User: The site on this target, the thiamine biosynthesis protein ThiS from Aquabacterium, features an aspartate beside a leucine on a helix. How does my nanobody meet it?

Target: MPASAGGRHPFTRQDHVMSHSDELTIHTDRGPLTLRAGSTLADAVDLVLAGTDRDPASVATAVNGGFVPRDARARHVLADGDAVLCFSPITGG

Starting nanobody: QVQLVESGGGLVQAGGSLRLSCAASGLTFVLDLMGWFRQAPGKEREFVAAIIRAGGTNYADSVKGRFTISRDNSKNTQYLQMNSLKPEDTAVYYCAASDPYLKRGPGGFDYWGQGTQVTVSS

Backbone model:
Amino acid sequence: MPASAGGRHPFTRQDHVMSHSDELTIHTDRGPLTLRAGSTLADAVDLVLAGTDRDPASVATAVNGGFVPRDARARHVLADGDAVLCFSPITGG
Amino acid sequence: QVQLVESGGGLVQAGGSLRLSCAASGLTFVLDLMGWFRQAPGKEREFVAAIIRAGGTNYADSVKGRFTISRDNSKNTQYLQMNSLKPEDTAVYYCAASDPYLKRGPGGFDYWGQGTQVTVSS
């Protein structure tokens, strides 16, 4: 079988697809984080910087190697598997 | 004035469980980021867990799999369920939260509780 169409026992794989369709995993300097689908880069930055001395306004951010400016974070919707990096130094305004 | 009040701390034997609560008062809005920190005698305060308004969480490696943070936005209350407690978890636990309109202070936390003692005996 199966190979393609159902060759791996579909029930077992379907049973193991237990993650909610509305969750995603991103990869960050703090390791993988689970977020709700529809979460934004601003949400991820809050979680990544939680417990640090770093101010969200003082870091630069990139998603999958592409810079995202601070004022775009709240509208940048994340996708499953995205790599989110927070950088110093600060570019003063 | 926003006030955060922790409760649920105490003495517990290793392997036991405790549930901490932190209720916010003095506000008319839903807090943004919520979290817990802890400080053992002679050590720096360390991050334990955080949760965003939409429910995403982050945990310190030392507590992953044992502690669970949750929140009830209708009450501006957060909880820390602590299972499989170890003597190393002994500390004063502080809740913290961010104001969606300010977002200042360390890690973006603006408000801090007074702390609740957790002591895990062997």

Advisor: Every structure and outcome here is computed, and none is measured. Numbering runs sequentially along each chain, without an antibody scheme.

That aspartate, target Asp46, forms a salt bridge with the binder's CDR3 Lys103 and lies near CDR1 Asp32 and Leu33. Its neighbor Leu47 meets CDR2 Ile52 and Asn58. In the following target loop, Ala50 and Gly51 rest against a patch formed by binder Phe37, Phe47 and Phe109.

User: What does L33N+I51W do?

Advisor: This candidate ranks far lower than the start. Binder Leu33 originally covers target Asp46 and Ala50, while CDR2 Ile51 only grazes target Leu47. No reliable pose emerges for the variant. Lost hydrophobic packing or tryptophan's bulk could be responsible.

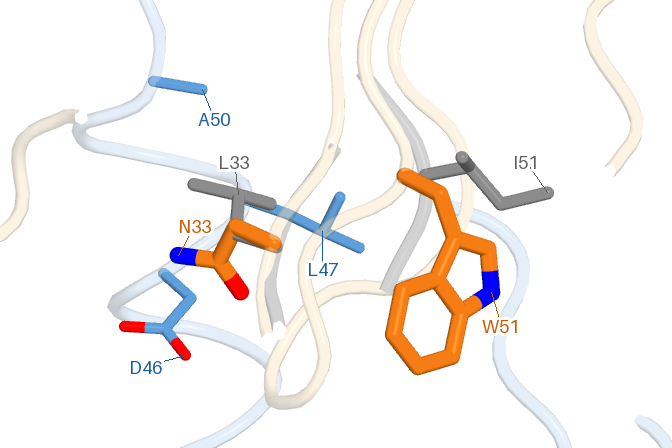
L33N+I51W on the earlier pose, with old side chains gray, new ones orange, and target Asp46, Leu47 and Ala50 blue. Only one of the repeated predictions is pictured each time, with dashes for its possible hydrogen bonds; the description keeps to bonds found in a majority of the models.

User: And N58G?

Advisor: Computed binding goes down sharply. Binder Asn58 lies against target Leu33 and Leu47 and hydrogen-bonds to the Leu47 backbone. Glycine has no side chain for either job, which may explain why the candidate cannot be placed with confidence.

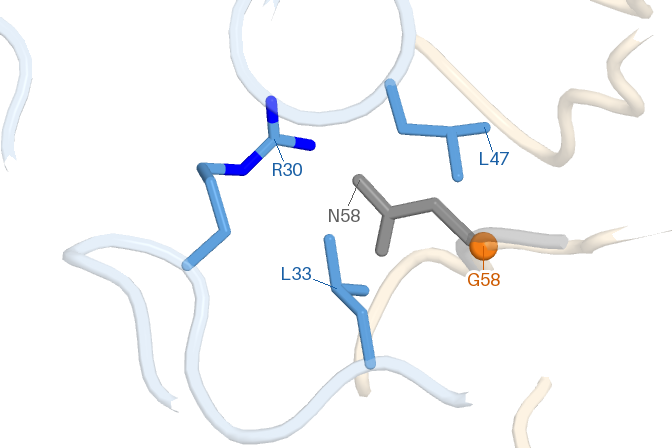
N58G on the earlier pose, beside target Arg30, Leu33 and Leu47.

User: How does D32Y+A50G fare?

Advisor: It is a much poorer predicted binder. Replacing binder Asp32 removes a negative charge near target Asp46, and CDR2 Ala50 only brushes target Leu47 and Ala50. Those contacts do not explain the drop, and there is no dependable new pose to inspect.

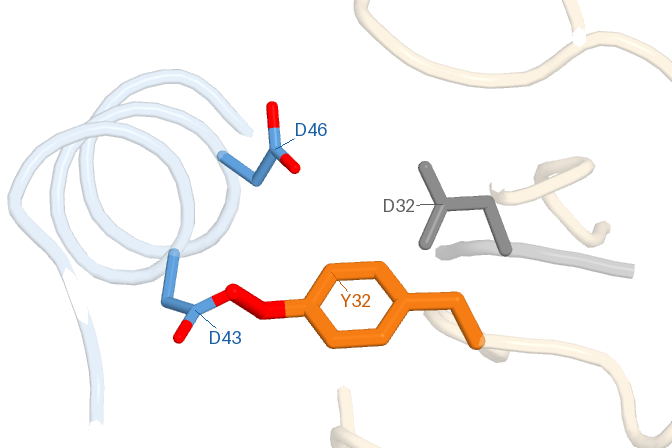
D32Y near target Asp43 and Asp46.

User: What about I52V?

Advisor: Predicted affinity increases, making this the running best. Valine keeps isoleucine's contacts with target Asp43 and Leu47, and CDR3 Gly107 gains a backbone hydrogen bond with target Arg54. The shorter branched side chain may let the binder settle more comfortably against the helix.

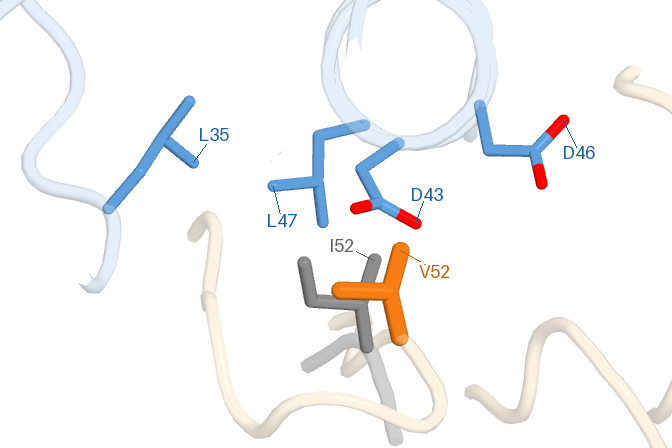
I52V among target Leu35, Asp43, Asp46 and Leu47.

User: What happens with P106L?

Advisor: Predicted binding is essentially unchanged, so the edit is not kept. CDR3 Pro106 skims target Thr52, Asp53 and Arg54, whereas leucine just reaches target Asp55. The pose shifts, and the binder loses the Lys103 salt bridge and Gly107's bond to Arg54, suggesting neither is essential.

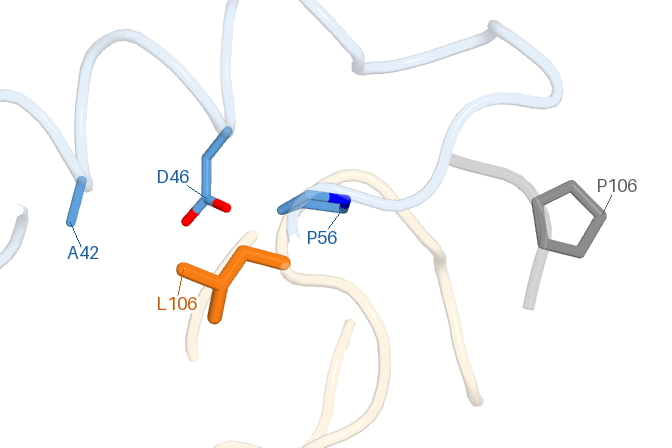
P106L, with the old binder laid onto the new pose, and target Ala42, Asp46 and Pro56.

User: And P106V?

Advisor: It ranks about level with the running best, and proline stays. Valine finds no lasting target contact, and the bond from binder Gly107 to target Arg54 again disappears. A hydrophobic replacement seems to have little to gain here.

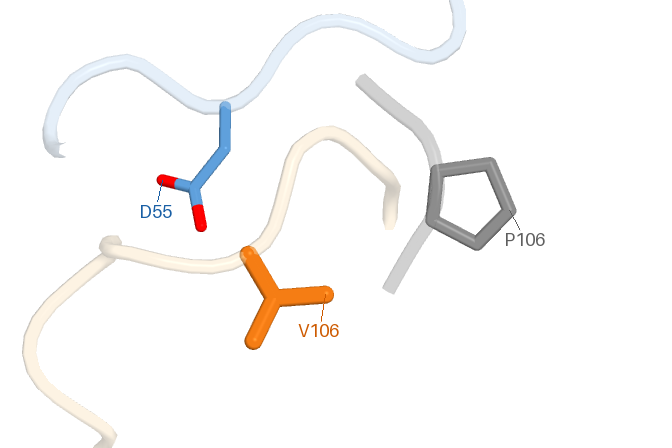
P106V, with the old binder laid onto the new pose, and target Asp55.

User: How does G56W+N58R compare?

Advisor: Predicted binding is greatly reduced. In CDR2, tryptophan turns Gly56's faint contacts into packing against target Glu23, Thr34, Leu35 and Arg36. Binder Arg58 retains the hydrogen bond to target Leu47, but leaves target Leu33 and brings a positive charge near target Arg30. That repulsion may outweigh the added packing, though tryptophan could also contribute to the loss.

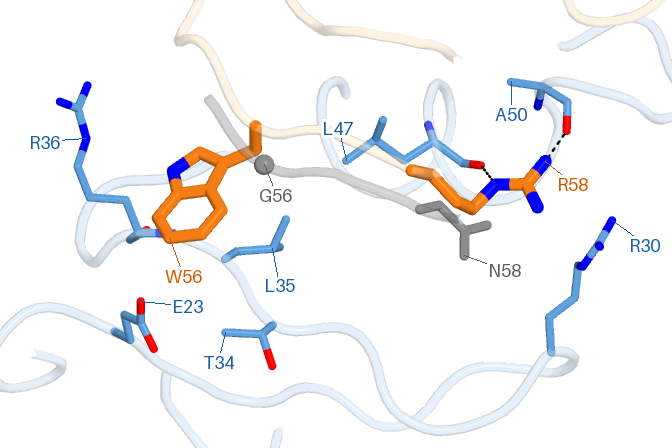
G56W+N58R with target residues including Glu23, Arg30, Arg36 and Leu47.

User: What comes of P106K+D110N?

Advisor: Computed binding goes up, and both CDR3 edits join I52V in the running best. Lys106 rests against target Asp53, where a positive charge plausibly suits the acidic loop. Binder position 110 has no stable contact before or after, though asparagine removes a negative charge.

Binder Arg104 also takes over from Lys103 in the salt bridge to target Asp46 and meets target Pro56. Binder Asp32 no longer sits close to Asp46, and the bond to target Arg54 is lost. Neither edit can be credited alone.

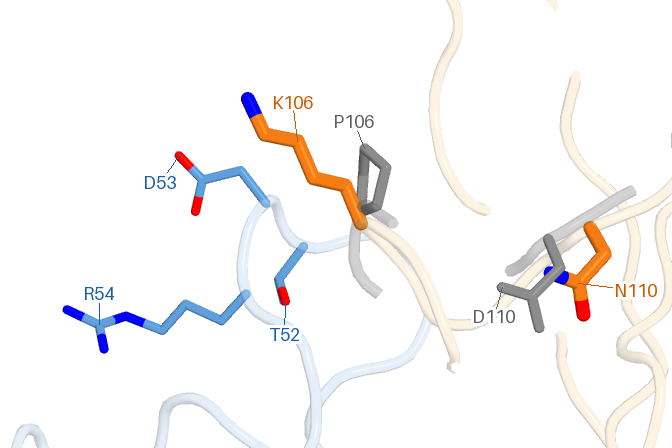
P106K+D110N with target Thr52, Asp53 and Arg54.

User: What about L33S+G55R?

Advisor: Predicted affinity decreases steeply. Binder Leu33 sits against target Asp46 in the running best, and CDR2 Gly55 lightly touches target Arg36. Serine could sacrifice packing and arginine could repel Arg36, but without a trustworthy pose both remain guesses.

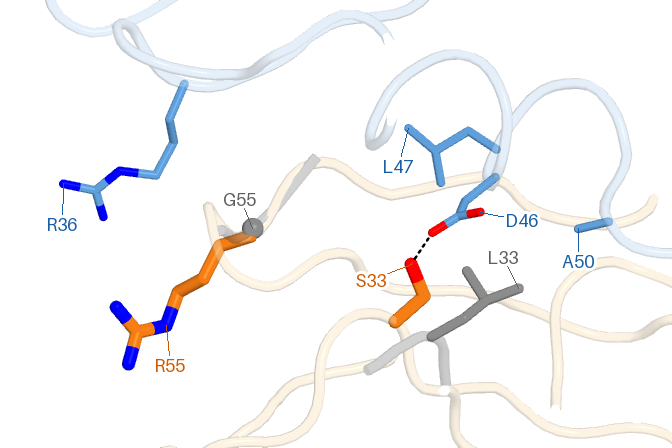
L33S+G55R on the earlier pose, with target Arg36, Asp46, Leu47 and Ala50.

User: Where does G55N+R104H rank?

Advisor: Far lower than the running best. Asn55, like glycine, only grazes target Arg36. His104 gives up arginine's salt bridge to target Asp46 and its packing against Pro56, while binder Asp32 is again close to Asp46. New hydrogen bonds from the CDR3 backbone to target Arg54 and Asp55 do not compensate. Histidine, shorter and mostly neutral, is probably a poor partner for Asp46.

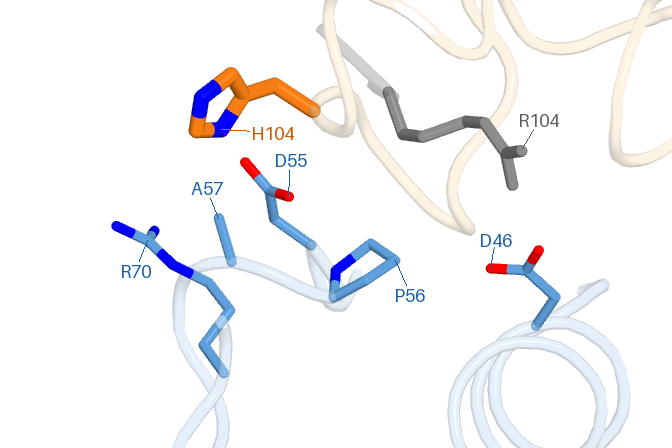
R104H with target Asp46, Asp55, Pro56 and Ala57.

User: And G56M+R104Y?

Advisor: This candidate is a poorer predicted binder. Met56 adds packing against target Leu35, Arg36, Ser39 and Asp43, but Tyr104 loses the salt bridge and merely brushes target Asp55. Binder Phe37 and Val52 also lose contact with target Gly51 and Asp43, respectively. The added surface apparently fails to repay these losses.

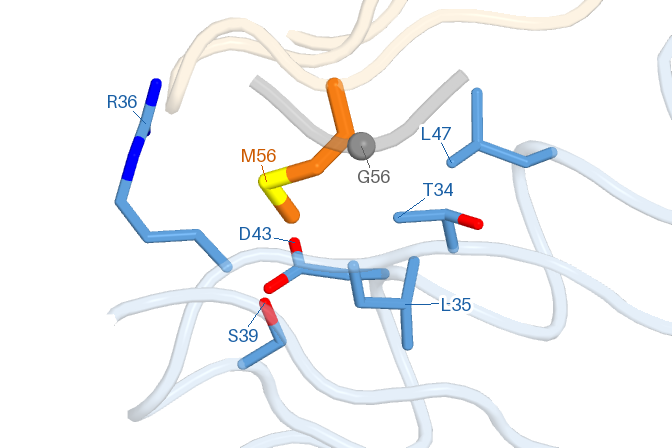
G56M beside target Leu35, Arg36, Ser39 and Asp43.

User: What does G105E+F109D do?

Advisor: Computed binding goes down a long way. In CDR3, Gly105 has no regular partner, while Phe109 covers target Ala50. The variant's placement is uncertain, but losing an aromatic ring and adding acids near an acidic surface are both plausible causes.

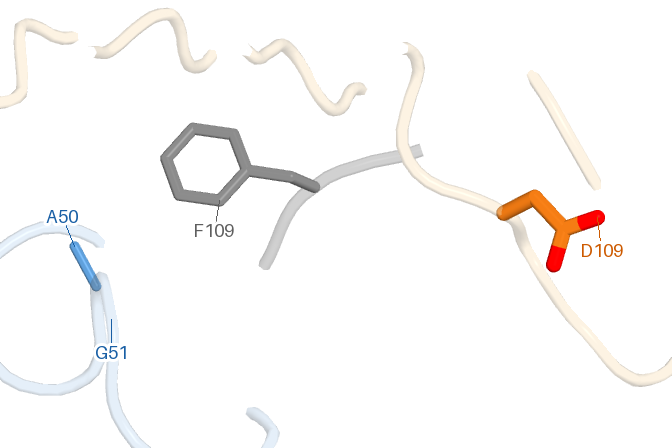
F109D on the earlier pose, near target Ala50 and Gly51.

User: How about T57A?

Advisor: Predicted binding stays about the same, and threonine is retained. Either residue at this CDR2 position makes only glancing contact with target Leu33, Thr34 and Leu47, so the hydroxyl appears to contribute little.

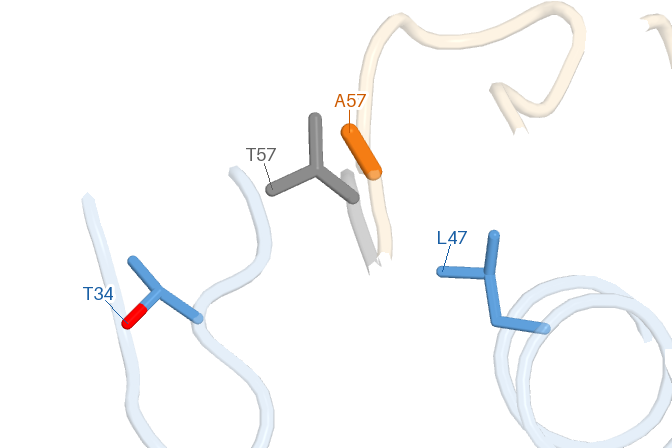
T57A near target Thr34 and Leu47.

User: What happens with R104K+G107L?

Advisor: Predicted binding is improved, and this becomes the running best. Lys104 preserves the salt bridge to target Asp46 and the contact with Pro56. Leu107 lies against target Gly51 and Thr52, and its backbone hydrogen bond goes to Gly51 where glycine's went to Thr52. Binder Lys103 gains a salt bridge with target Asp55, although binder Asp32 is back near Asp46. Leucine's packing may help, but the edits are not tested separately.

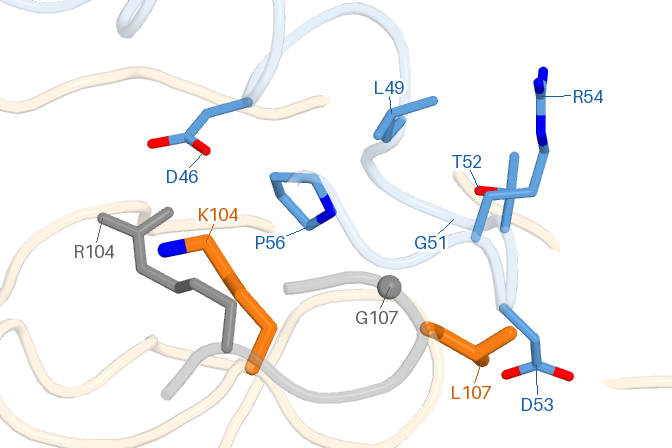
R104K+G107L with target Asp46, Gly51, Thr52 and Pro56.

User: And G56I+F109L?

Advisor: The pair ranks much lower. Binder Gly56 lies just within reach of the target strand from Thr34 to Arg36, where isoleucine might crowd it. Leucine might also cover target Ala50 less well than Phe109 does. No convincing pose is available to settle the matter.

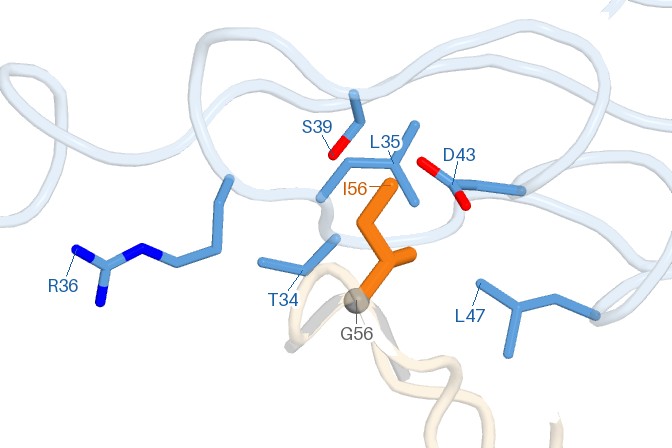
G56I on the earlier pose, with target Thr34, Leu35, Arg36 and Leu47.

User: How does K104G+L107N fare?

Advisor: Predicted affinity decreases. Gly104 loses lysine's contacts with target Asp46 and Pro56. Asn107 still holds target Gly51 and adds hydrogen bonds to target Asp53 and the Thr52 backbone. Elsewhere, binder Lys103 loses its salt bridge, and binder Thr57 loses a backbone bond with target Thr34. The new polar contacts seem insufficient to replace the charge pairs.

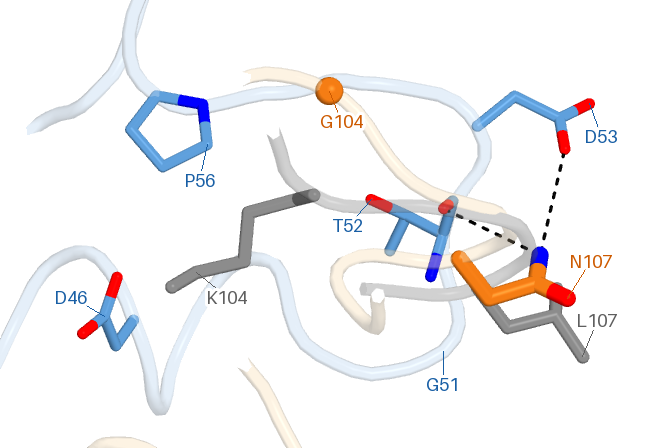
K104G+L107N with target Asp46, Gly51, Thr52, Asp53 and Pro56.

User: What about L33K+V52W?

Advisor: Predicted binding is heavily reduced. Binder Leu33 and Val52 normally sit against the target helix at Asp43, Asp46 and Leu47, and the variant has no reliable pose. Lysine might seem suited to those acids, but it replaces a hydrophobic contact, and tryptophan may be too large where valine outranks isoleucine.

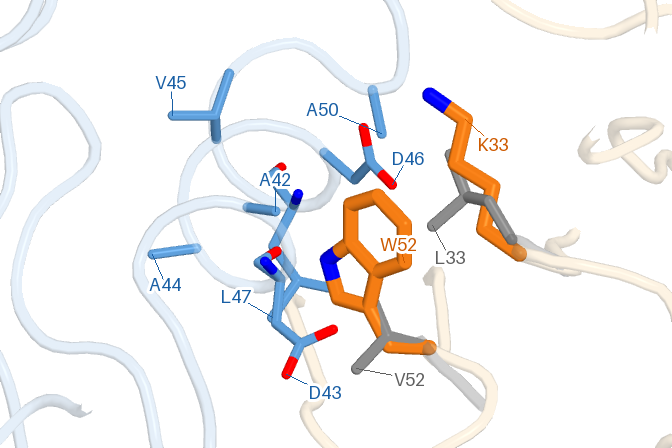
L33K+V52W on the earlier pose, with target Asp43, Asp46, Leu47 and Ala50.

User: Which design is best overall?

Advisor: The one carrying I52V+R104K+P106K+G107L+D110N. It ranks far higher than the start, and its interface is predicted with confidence.

Final nanobody: QVQLVESGGGLVQAGGSLRLSCAASGLTFVLDLMGWFRQAPGKEREFVAAIVRAGGTNYADSVKGRFTISRDNSKNTQYLQMNSLKPEDTAVYYCAASDPYLKKGKLGFNYWGQGTQVTVSS

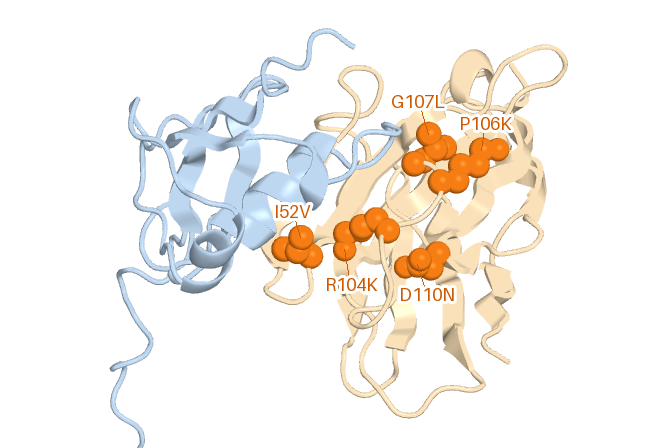
The final complex, with the target pale blue, the binder pale orange and side chains that differ from the start as orange spheres.

User: So what does this target want from a binder?

Advisor: The predictions favor a positively charged CDR3 facing the target's acids. Binder position 104 suits lysine or arginine paired with target Asp46, while Lys103 reaches target Asp55. Binder Lys106, Asn110 and Leu107 belong to higher-ranking candidates, though each arrives with another edit.

They also favor compact side chains along the target helix: binder Leu33 against Asp46, Val52 against Asp43 and Leu47, and Asn58 bonding to the Leu47 backbone. Target Ala50 and Gly51, small enough to allow close approach, take hydrophobic cover from binder Phe37, Phe47, Leu107 and Phe109.

The clearest thing to avoid is stripping the side chain from binder Asn58. Candidates also rank lower when they lose the binder's charge at 104, replace its Leu33 or Phe109, or enlarge its Gly55 or Gly56, although that evidence comes from paired edits. In these predictions, extra contacts do not make up for losing the positive side chain at 104.